Client: The target is an SCP2 domain-containing protein from Verrucomicrobiota, with this sequence: MNALETLIAEAATRRLGGAGRVTALTLGTEDVDVTVELDGQPAPVSFRAEGLRWSVQGGDFRLTFAAARCSLPWLHALLQAWAEKTGRTVTFPDELRFLPLKLRLRRAD

The starting antibody Fv is: VH: QVQLVQSGAEVKKPGSSVKVSCKASGYTFTDYSINWVRQAPGQGLEWMGRVLPSKGVIDYAEKFKKRVTITADKSTSTAYMELSSLRSEDTAVYYCARRDYSPSFKEYWGQGTLVTVSS VL: EIVLTQSPDFQSVTPKEKVTITCSANSALITMYWYQQKPDQSPKLWVHGVDELASGVPSRFSGSGSGTDFTLTINSLEAEDAATYYCHHNDGGKWTFGGGTKVEIK

Predicted structure:
């Protein structure tokens, strides 16, 4: 993992709140692969998001994706339901800490 | 609507170079990667590299890294793949391709460019 | 480095019978793509996201798999399905292809 990928992996691990740890992360220009060791799972769980784009709207940093997948079937089903409910969008208050992501990822049209 | 139109077939001698063009139309050229894939006669598909013009990102397959140069000209919406030090095993059809991750998930391929390397 | 191994290299199958093509990866993957290619044509995206058919692909095709093992199935072979099929994976922007499986009508 490069420096940016390490920072993202550490931030993602903190968001898991002790339920697991991100052990690998590969960030492309419009995709990401993540491997997570989750408590209670005998094997690592993998995630992939495709078609990642960013935008800023009303002071919010938005990440949109076209598809998201998970290696664990029941969690994959929950991920699909969540993606539909959220409109394939994750939103944060915009902060300078997102600048490296803005430079790496494709901006939304 | 979306089109990738490649340059015509070429015959080359060993040791020379070839530069294949891929002219894009029907979309914002700088926003999508162009991938280069080749296929030797009767053989499988082999990825060579890609360019994403808006971010200046260029990736090469390790096998070709020392001999391939992939570029993009934003003013003409054209991507280029140049392969140097040609050998007979470089005889192949060379394709450019664009992957669109939009909800419909579409992919567009050029018509292919035959490069023949013979003494 | 991701390596994809397809099996079989070649199948000759009676019309209306089932075709099964396998793709084995050297490490666990969560996405797989499939291409169809006919002679003298560019490859066409056939399946994406393991199991999602590309636009215009007949419902007799299906993709499945997880971990290291992925499958493309044609449940009732039609004449127009004679082609070479490739599995494909995108690893952080780097593309990998399987060796291909040629399917012919017996």
């Amino acid at each position: 993992m490069n420096a940016l990928e390490t920072l993202i992996a550490e931030a993602a691990t903190r968001r898991l709140g002790g339920a697991g740890r991100v052990t690998a992360l590969t960030l492309g220009t419009e995709d990401v692969d993540v491997t997570v060791e989750l408590d209670g799972q005998p094997a690592p769980v993998s995630f992939r998001a495709e078609g990642l784009r960013w935008s800023v709207q009303g002071g919010d940093f938005r990440l949109t994706f076209a598809a998201a997948r998970c290696s664990l079937p029941w969690l994959h089903a929950l991920l699909q339901a969540w993606a539909e409910k959220t409109g394939r969008t994750v939103t944060f208050p915009d902060e300078l800490r997102f600048l490296p992501l803005k430079l790496r990822l494709r901006r939304a049209d | 609507q979306v089109q990738l139109v490649q340059s015509g077939a070429e015959v080359k001698k060993p040791g020379s170079s070839v530069k294949v063009s891929c002219k894009a139309s029907g979309y914002t050229f700088t926003d999508y990667s162009i991938n280069w894939v080749r296929q030797a006669p009767g053989q499988g598909l082999e990825w060579m590299g890609r360019v994403l013009p808006s971010k200046g990102v260029i990736d090469y397959a390790e096998k070709f890294k020392k001999r391939v140069t992939i570029t993009a000209d934003k003013s003409t919406s054209t991507a280029y793949m140049e392969l140097s030090s040609l050998r007979s095993e470089d005889t192949a059809v060379y394709y450019c391709a664009r992957r669109d991750y939009s909800p419909s998930f579409k992919e567009y391929w050029g018509q292919g460019t035959l490069v023949t390397v013979s003494s | 480095e991701i390596v994809l191994t397809q099996s079989p290299d070649f199948q000759s199958v009676t019309p209306k019978e089932k075709v099964t093509i396998t793709c084995s990866a050297n490490s666990a993957l969560i996405t797989m793509y499939w291409y169809q290619q006919k002679p003298d044509q560019s490859p066409k995206l056939w399946v994406h996201g393991v199991d999602e058919l590309a636009s215009g692909v007949p419902s007799r095709f299906s993709g499945s798999g997880s971990g290291t093992d992925f499958t493309l199935t044609i449940n009732s072979l039609e004449a127009e399905d004679a082609a070479t099929y490739y599995c494909h994976h995108n690893d952080g922007g780097k593309w990998t292809f399987g060796g291909g499986t040629k399917v012919e009508i017996k």

Consultant: All the structures and binding outcomes we discuss are computational predictions, not measurements.

Client: I number each chain sequentially, with H: for heavy, L: for light and no prefix for the target. What does the first trial, H:S33P in CDR-H1, do?

Consultant: Predicted binding is reduced. The serine has no consistent contact with the target, and the proline variant cannot be placed reliably, so contacts do not explain the loss. The starting design remains the baseline, meaning the best design so far.

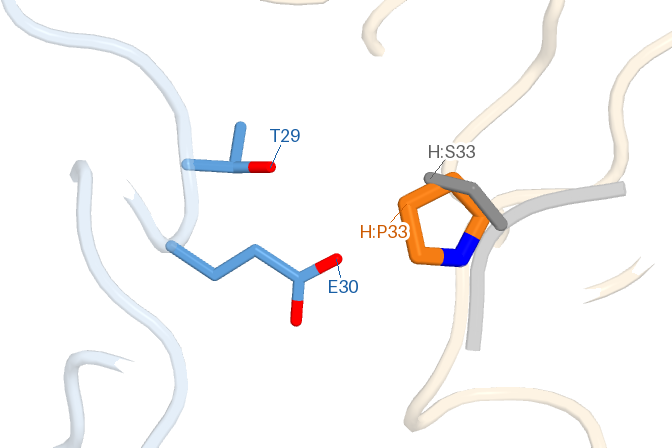
H:S33P is shown with T29 and E30, with the old side chain in gray, the new one in orange and target residues in blue. Each close-up shows one of several predicted models, with close polar atoms joined by dashes; the discussion ignores those that don't recur across predictions.

Client: What about H:D100T in CDR-H3?

Consultant: It gives a large predicted loss. The aspartate only grazes R53, and with threonine the binding arrangement is uncertain. The aspartate may support the loop's shape, but that is conjecture.

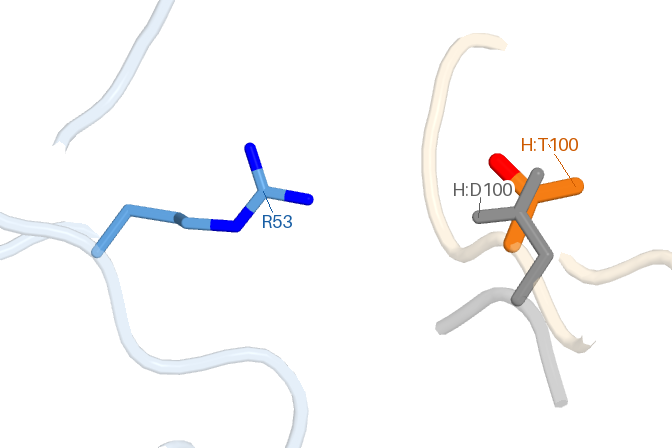
H:D100T is shown with target residue R53.

Client: And H:F105R, in the same loop?

Consultant: That variant is predicted to bind far worse. The phenylalanine has only marginal contact with E50, and the arginine version yields no dependable model of the complex. Perhaps the ring provides packing within the antibody that a charged side chain cannot replace.

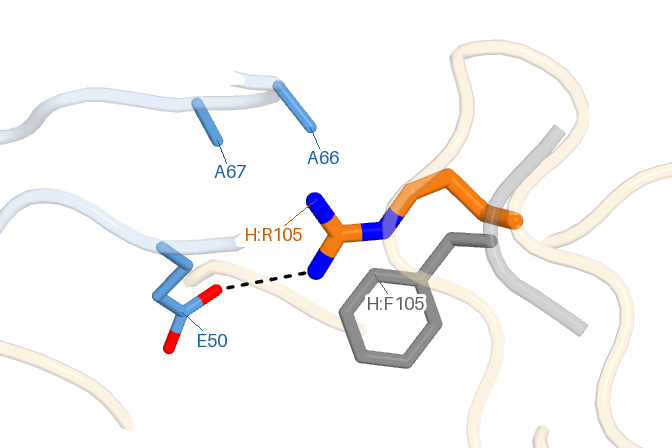
H:F105R is shown with target residues E50, A66 and A67.

Client: How does L:D91P in CDR-L3 fare?

Consultant: Predicted binding is greatly improved, and this becomes the baseline. The aspartate sits near D33, negative against negative, whereas the uncharged proline just brushes T26 and D33. L:Y33 and L:N90 gain hydrogen bonds to R48, although L:D51 loses its salt bridge with R69. Relieved repulsion and better engagement of R48 plausibly outweigh that cost.

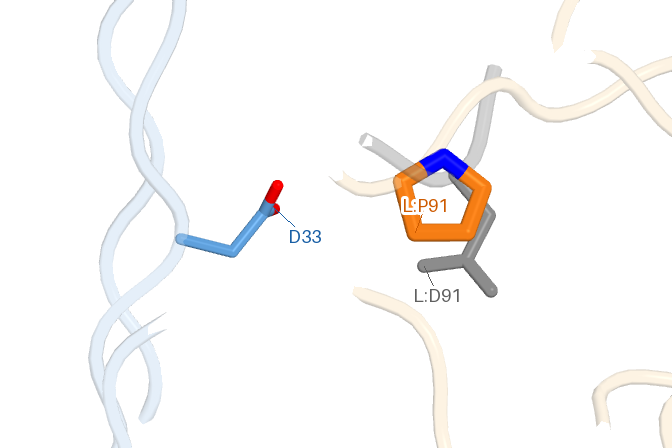
L:D91P is shown with target residue D33.

Client: On that baseline, what does H:S102D in CDR-H3 do?

Consultant: Predicted binding is essentially unchanged, so the serine stays. It lightly touches R53 and A66, while aspartate forms a salt bridge with R53. Elsewhere, H:L52 meets R106, H:V57 meets R104, and H:D59 forms a salt bridge with R104. However, hydrogen bonds from H:R50 to T29 and from H:K55 to the L105 backbone disappear, as does packing between L:I30 and C70. These changes may cancel out.

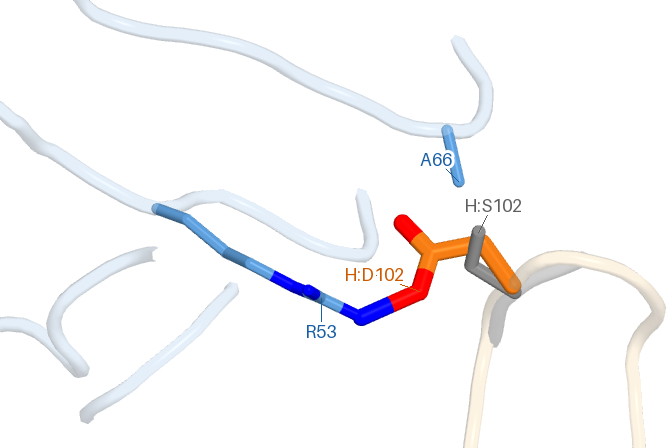
H:S102D is shown with target residues R53 and A66.

Client: What comes of H:D31P in CDR-H1?

Consultant: It is computed to be about neutral and is not kept. Proline removes a negative charge near D109 and preserves the hydrogen bond to R106, which comes from the antibody's backbone. H:S33 gains a hydrogen bond to T29, and packing against R104 and R106 grows, but the contacts lost in the previous trial go here too, possibly offsetting any benefit.

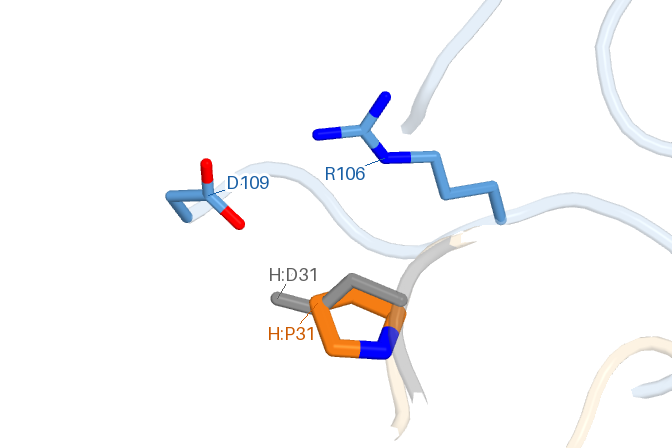
H:D31P is shown with target residues R106 and D109.

Client: How about H:Y101S in CDR-H3?

Consultant: Predicted binding is sharply reduced. The tyrosine lies against E30, E50 and G51, while serine offers only a hydrogen bond to E30. L:Y33 also loses its hydrogen bond to R48. A small polar group seems a poor substitute for the broad ring, even with H:F105 now resting against A67.

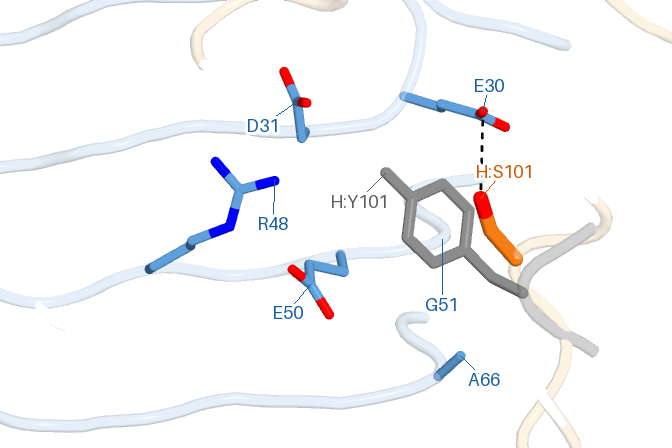
H:Y101S is shown with target residues including E30, E50 and G51.

Client: And H:Y101H at that position?

Consultant: This is also a large predicted loss, so the tyrosine stays. Histidine keeps the packing against G51 but not E30 or E50, and a new contact between H:K55 and L103 does not compensate. Together, the two trials suggest that tyrosine's size and reach matter, and that a smaller ring is not enough.

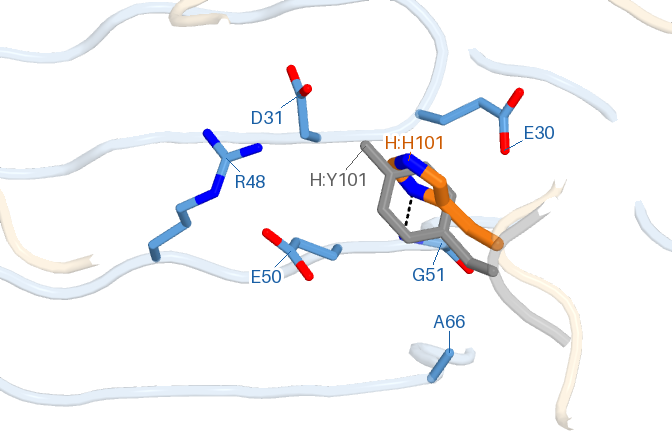
H:Y101H is shown with target residues including E30, E50 and G51.

Client: What does the charge reversal H:R50E in CDR-H2 do?

Consultant: Predicted binding stays about level, and the baseline stands. Both side chains hydrogen-bond to T29, and glutamate removes a positive charge near R104. Packing against T29 passes from H:V57 to H:I58, and H:K55 gains a hydrogen bond to the L103 backbone. The contacts do not show why the better charge match brings no advantage.

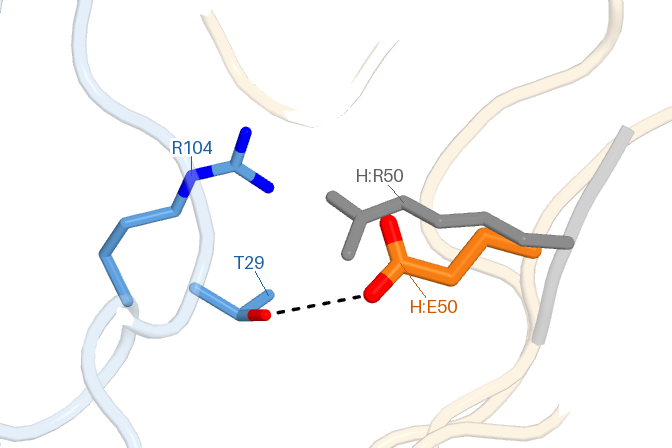
H:R50E is shown with target residues T29 and R104.

Client: What happens with H:S33P on the current baseline?

Consultant: This time predicted binding is improved, and the mutation joins L:D91P in the baseline. The serine only skims T29, whereas the proline ring rests against E30. H:L52 gains packing with R106, H:V57 with R104, and H:D59 forms a salt bridge with R104. Meanwhile H:K55 loses its bond to the L105 backbone, and L:T31 its packing against R48.

Those R104 and R106 contacts also appear with the neutral H:S102D, so proline's own packing or rigidity may be what counts. Only L:D91P separates this trial from the first, so the effect appears to depend on that light-chain mutation.

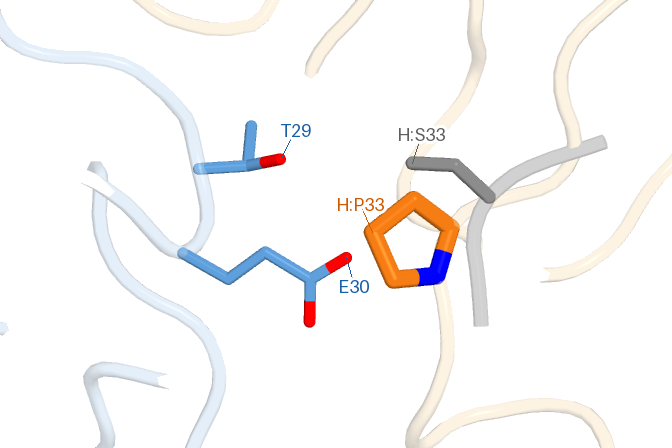
H:S33P is shown with target residues T29 and E30.

Client: How does L:G92L in CDR-L3 turn out?

Consultant: It is computed to be strongly unfavorable. Glycine's backbone hydrogen bond to D33 gives way to leucine packing against T26 and D33. In the heavy chain, H:R50 loses its bond to T29 and H:L52 its contact with R106, suggesting that the added bulk shifts how the whole antibody sits.

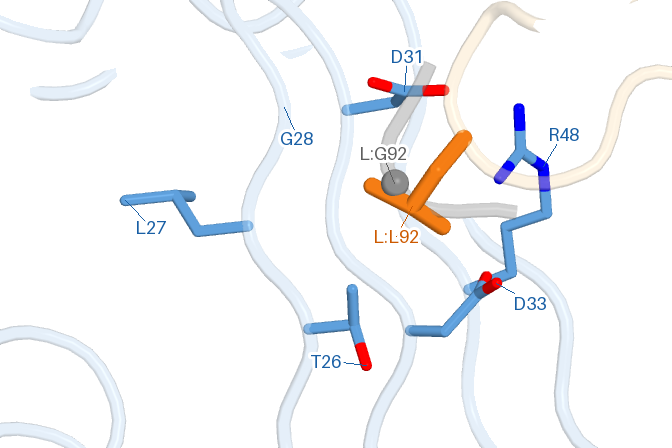
L:G92L is shown with target residues including T26, D31 and D33.

Client: What about H:V57E in CDR-H2?

Consultant: The variant is predicted to bind worse. Valine nestles against T29 and R104. Glutamate keeps the R104 packing and adds a salt bridge there, but gives up T29, and the H:R50 hydrogen bond to T29 goes too. With H:D59 already pairing with R104 in the baseline, another acid may add too little to cover those losses.

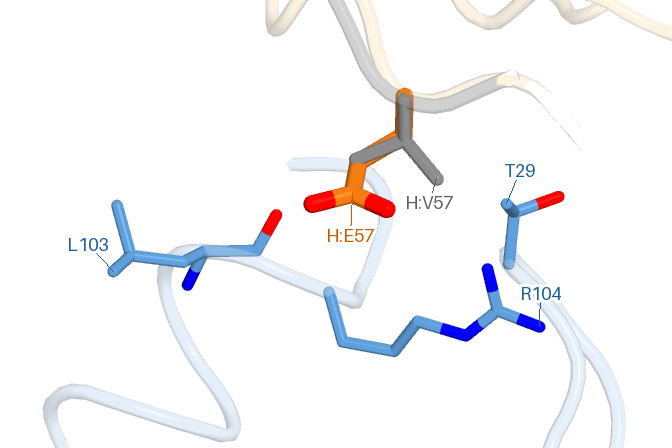
H:V57E is shown with target residues T29, L103 and R104.

Client: And L:G92R, back in CDR-L3?

Consultant: Predicted binding is greatly reduced. Arginine leans against T26 without forming a salt bridge to D33, and the backbone hydrogen bond to D33 is lost. H:R50 also parts from T29, and H:V57 from R104. Since hydrophobic and charged replacements fare alike, this position probably relies on glycine's small size or backbone freedom.

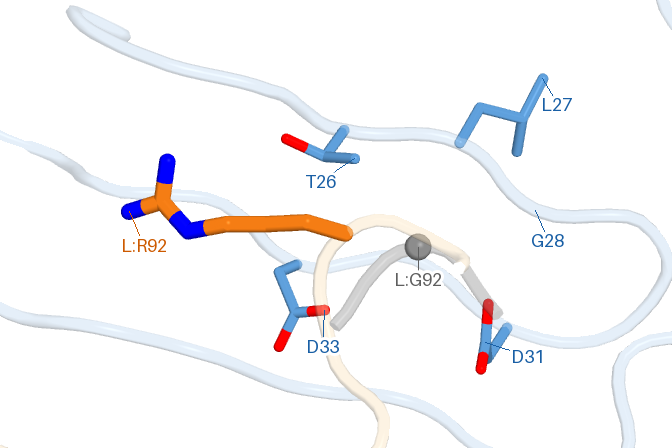
L:G92R is shown with target residues including T26, D31 and D33.

Client: What does H:K55S in CDR-H2 give?

Consultant: It gives a predicted gain and enters the baseline. Lysine hydrogen-bonds to the K102 backbone, while serine bonds to the L103 backbone and sits against that residue. H:Y32 gains packing with D109 and H:P33 with R106, though H:V57 loses T29. A short, neutral side chain may fit this positively charged stretch better than a long, positive one.

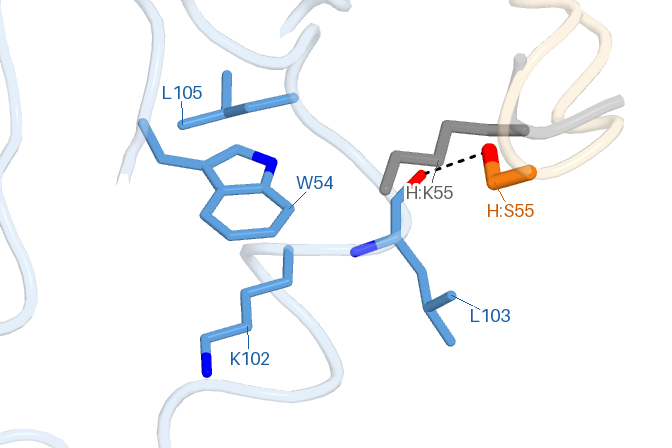
H:K55S is shown with target residues including K102, L103 and L105.

Client: How does L:I30Y in CDR-L1 fare?

Consultant: It is predicted to bind much worse and is dropped. Isoleucine fits against S46, F47, R48, R69 and S71. Tyrosine keeps most of these and adds packing and a hydrogen bond with D33, but loses F47. Although L:T31 gains contact with R69, R48 loses its hydrogen bond with L:Y33 and its packing with L:H89. The larger ring likely disturbs the arrangement around R48.

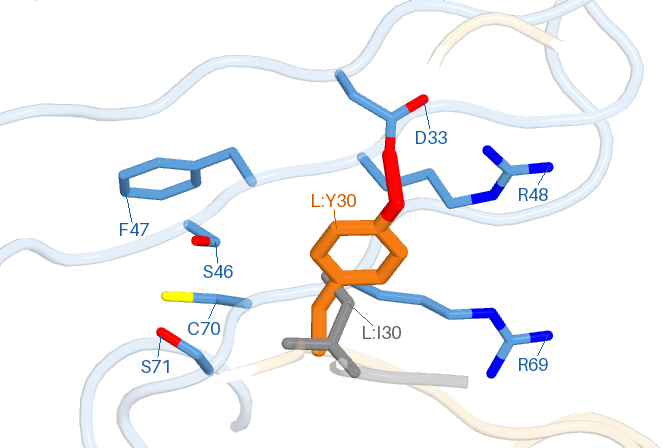
L:I30Y is shown with target residues including D33, F47, R48 and R69.

Client: Which design is best overall?

Consultant: The one carrying L:D91P, H:S33P and H:K55S. It is predicted to bind far better than the starting design, and its interface is modelled with confidence. Its sequence is: VH: QVQLVQSGAEVKKPGSSVKVSCKASGYTFTDYPINWVRQAPGQGLEWMGRVLPSSGVIDYAEKFKKRVTITADKSTSTAYMELSSLRSEDTAVYYCARRDYSPSFKEYWGQGTLVTVSS VL: EIVLTQSPDFQSVTPKEKVTITCSANSALITMYWYQQKPDQSPKLWVHGVDELASGVPSRFSGSGSGTDFTLTINSLEAEDAATYYCHHNPGGKWTFGGGTKVEIK

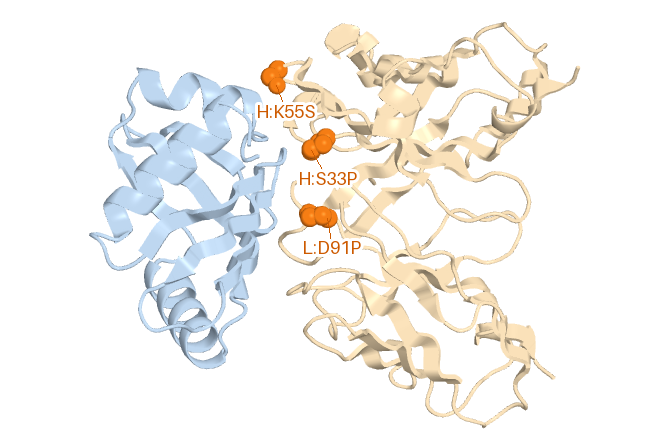
The whole final complex is shown with the target in pale blue, the binder in pale orange and the side chains changed by L:D91P, H:S33P and H:K55S as orange spheres.

Client: So what does this target want from a binder?

Consultant: On the light chain, the predictions favor enclosing R48, with packing from the branched, hydrophobic L:I30, joined by L:T31 and L:H89, and hydrogen bonds from L:Y33 and L:N90. Near D33, they favor uncharged proline over aspartate at L:91, followed by L:G92 and L:G93, whose backbones bond to D33 and D31 respectively.

On the heavy chain, they favor tyrosine at H:101 to span E30, E50 and G51, a small polar serine at H:55 against L103, and proline at H:33 once L:D91P is present. In the final model, H:D31, H:Y32 and H:L52 hold R106, the hydrophobic H:V57 and acidic H:D59 hold R104, and H:R50 bonds to T29.

The predictions argue against bulk at L:92, tyrosine at L:30, smaller residues at H:101 and glutamate at H:57. They also suggest caution with H:D100 and H:F105, despite their faint target contacts. A new salt bridge or hydrogen bond is not enough on its own: the favored mutations suit their immediate surroundings while leaving most of the wider interface in place.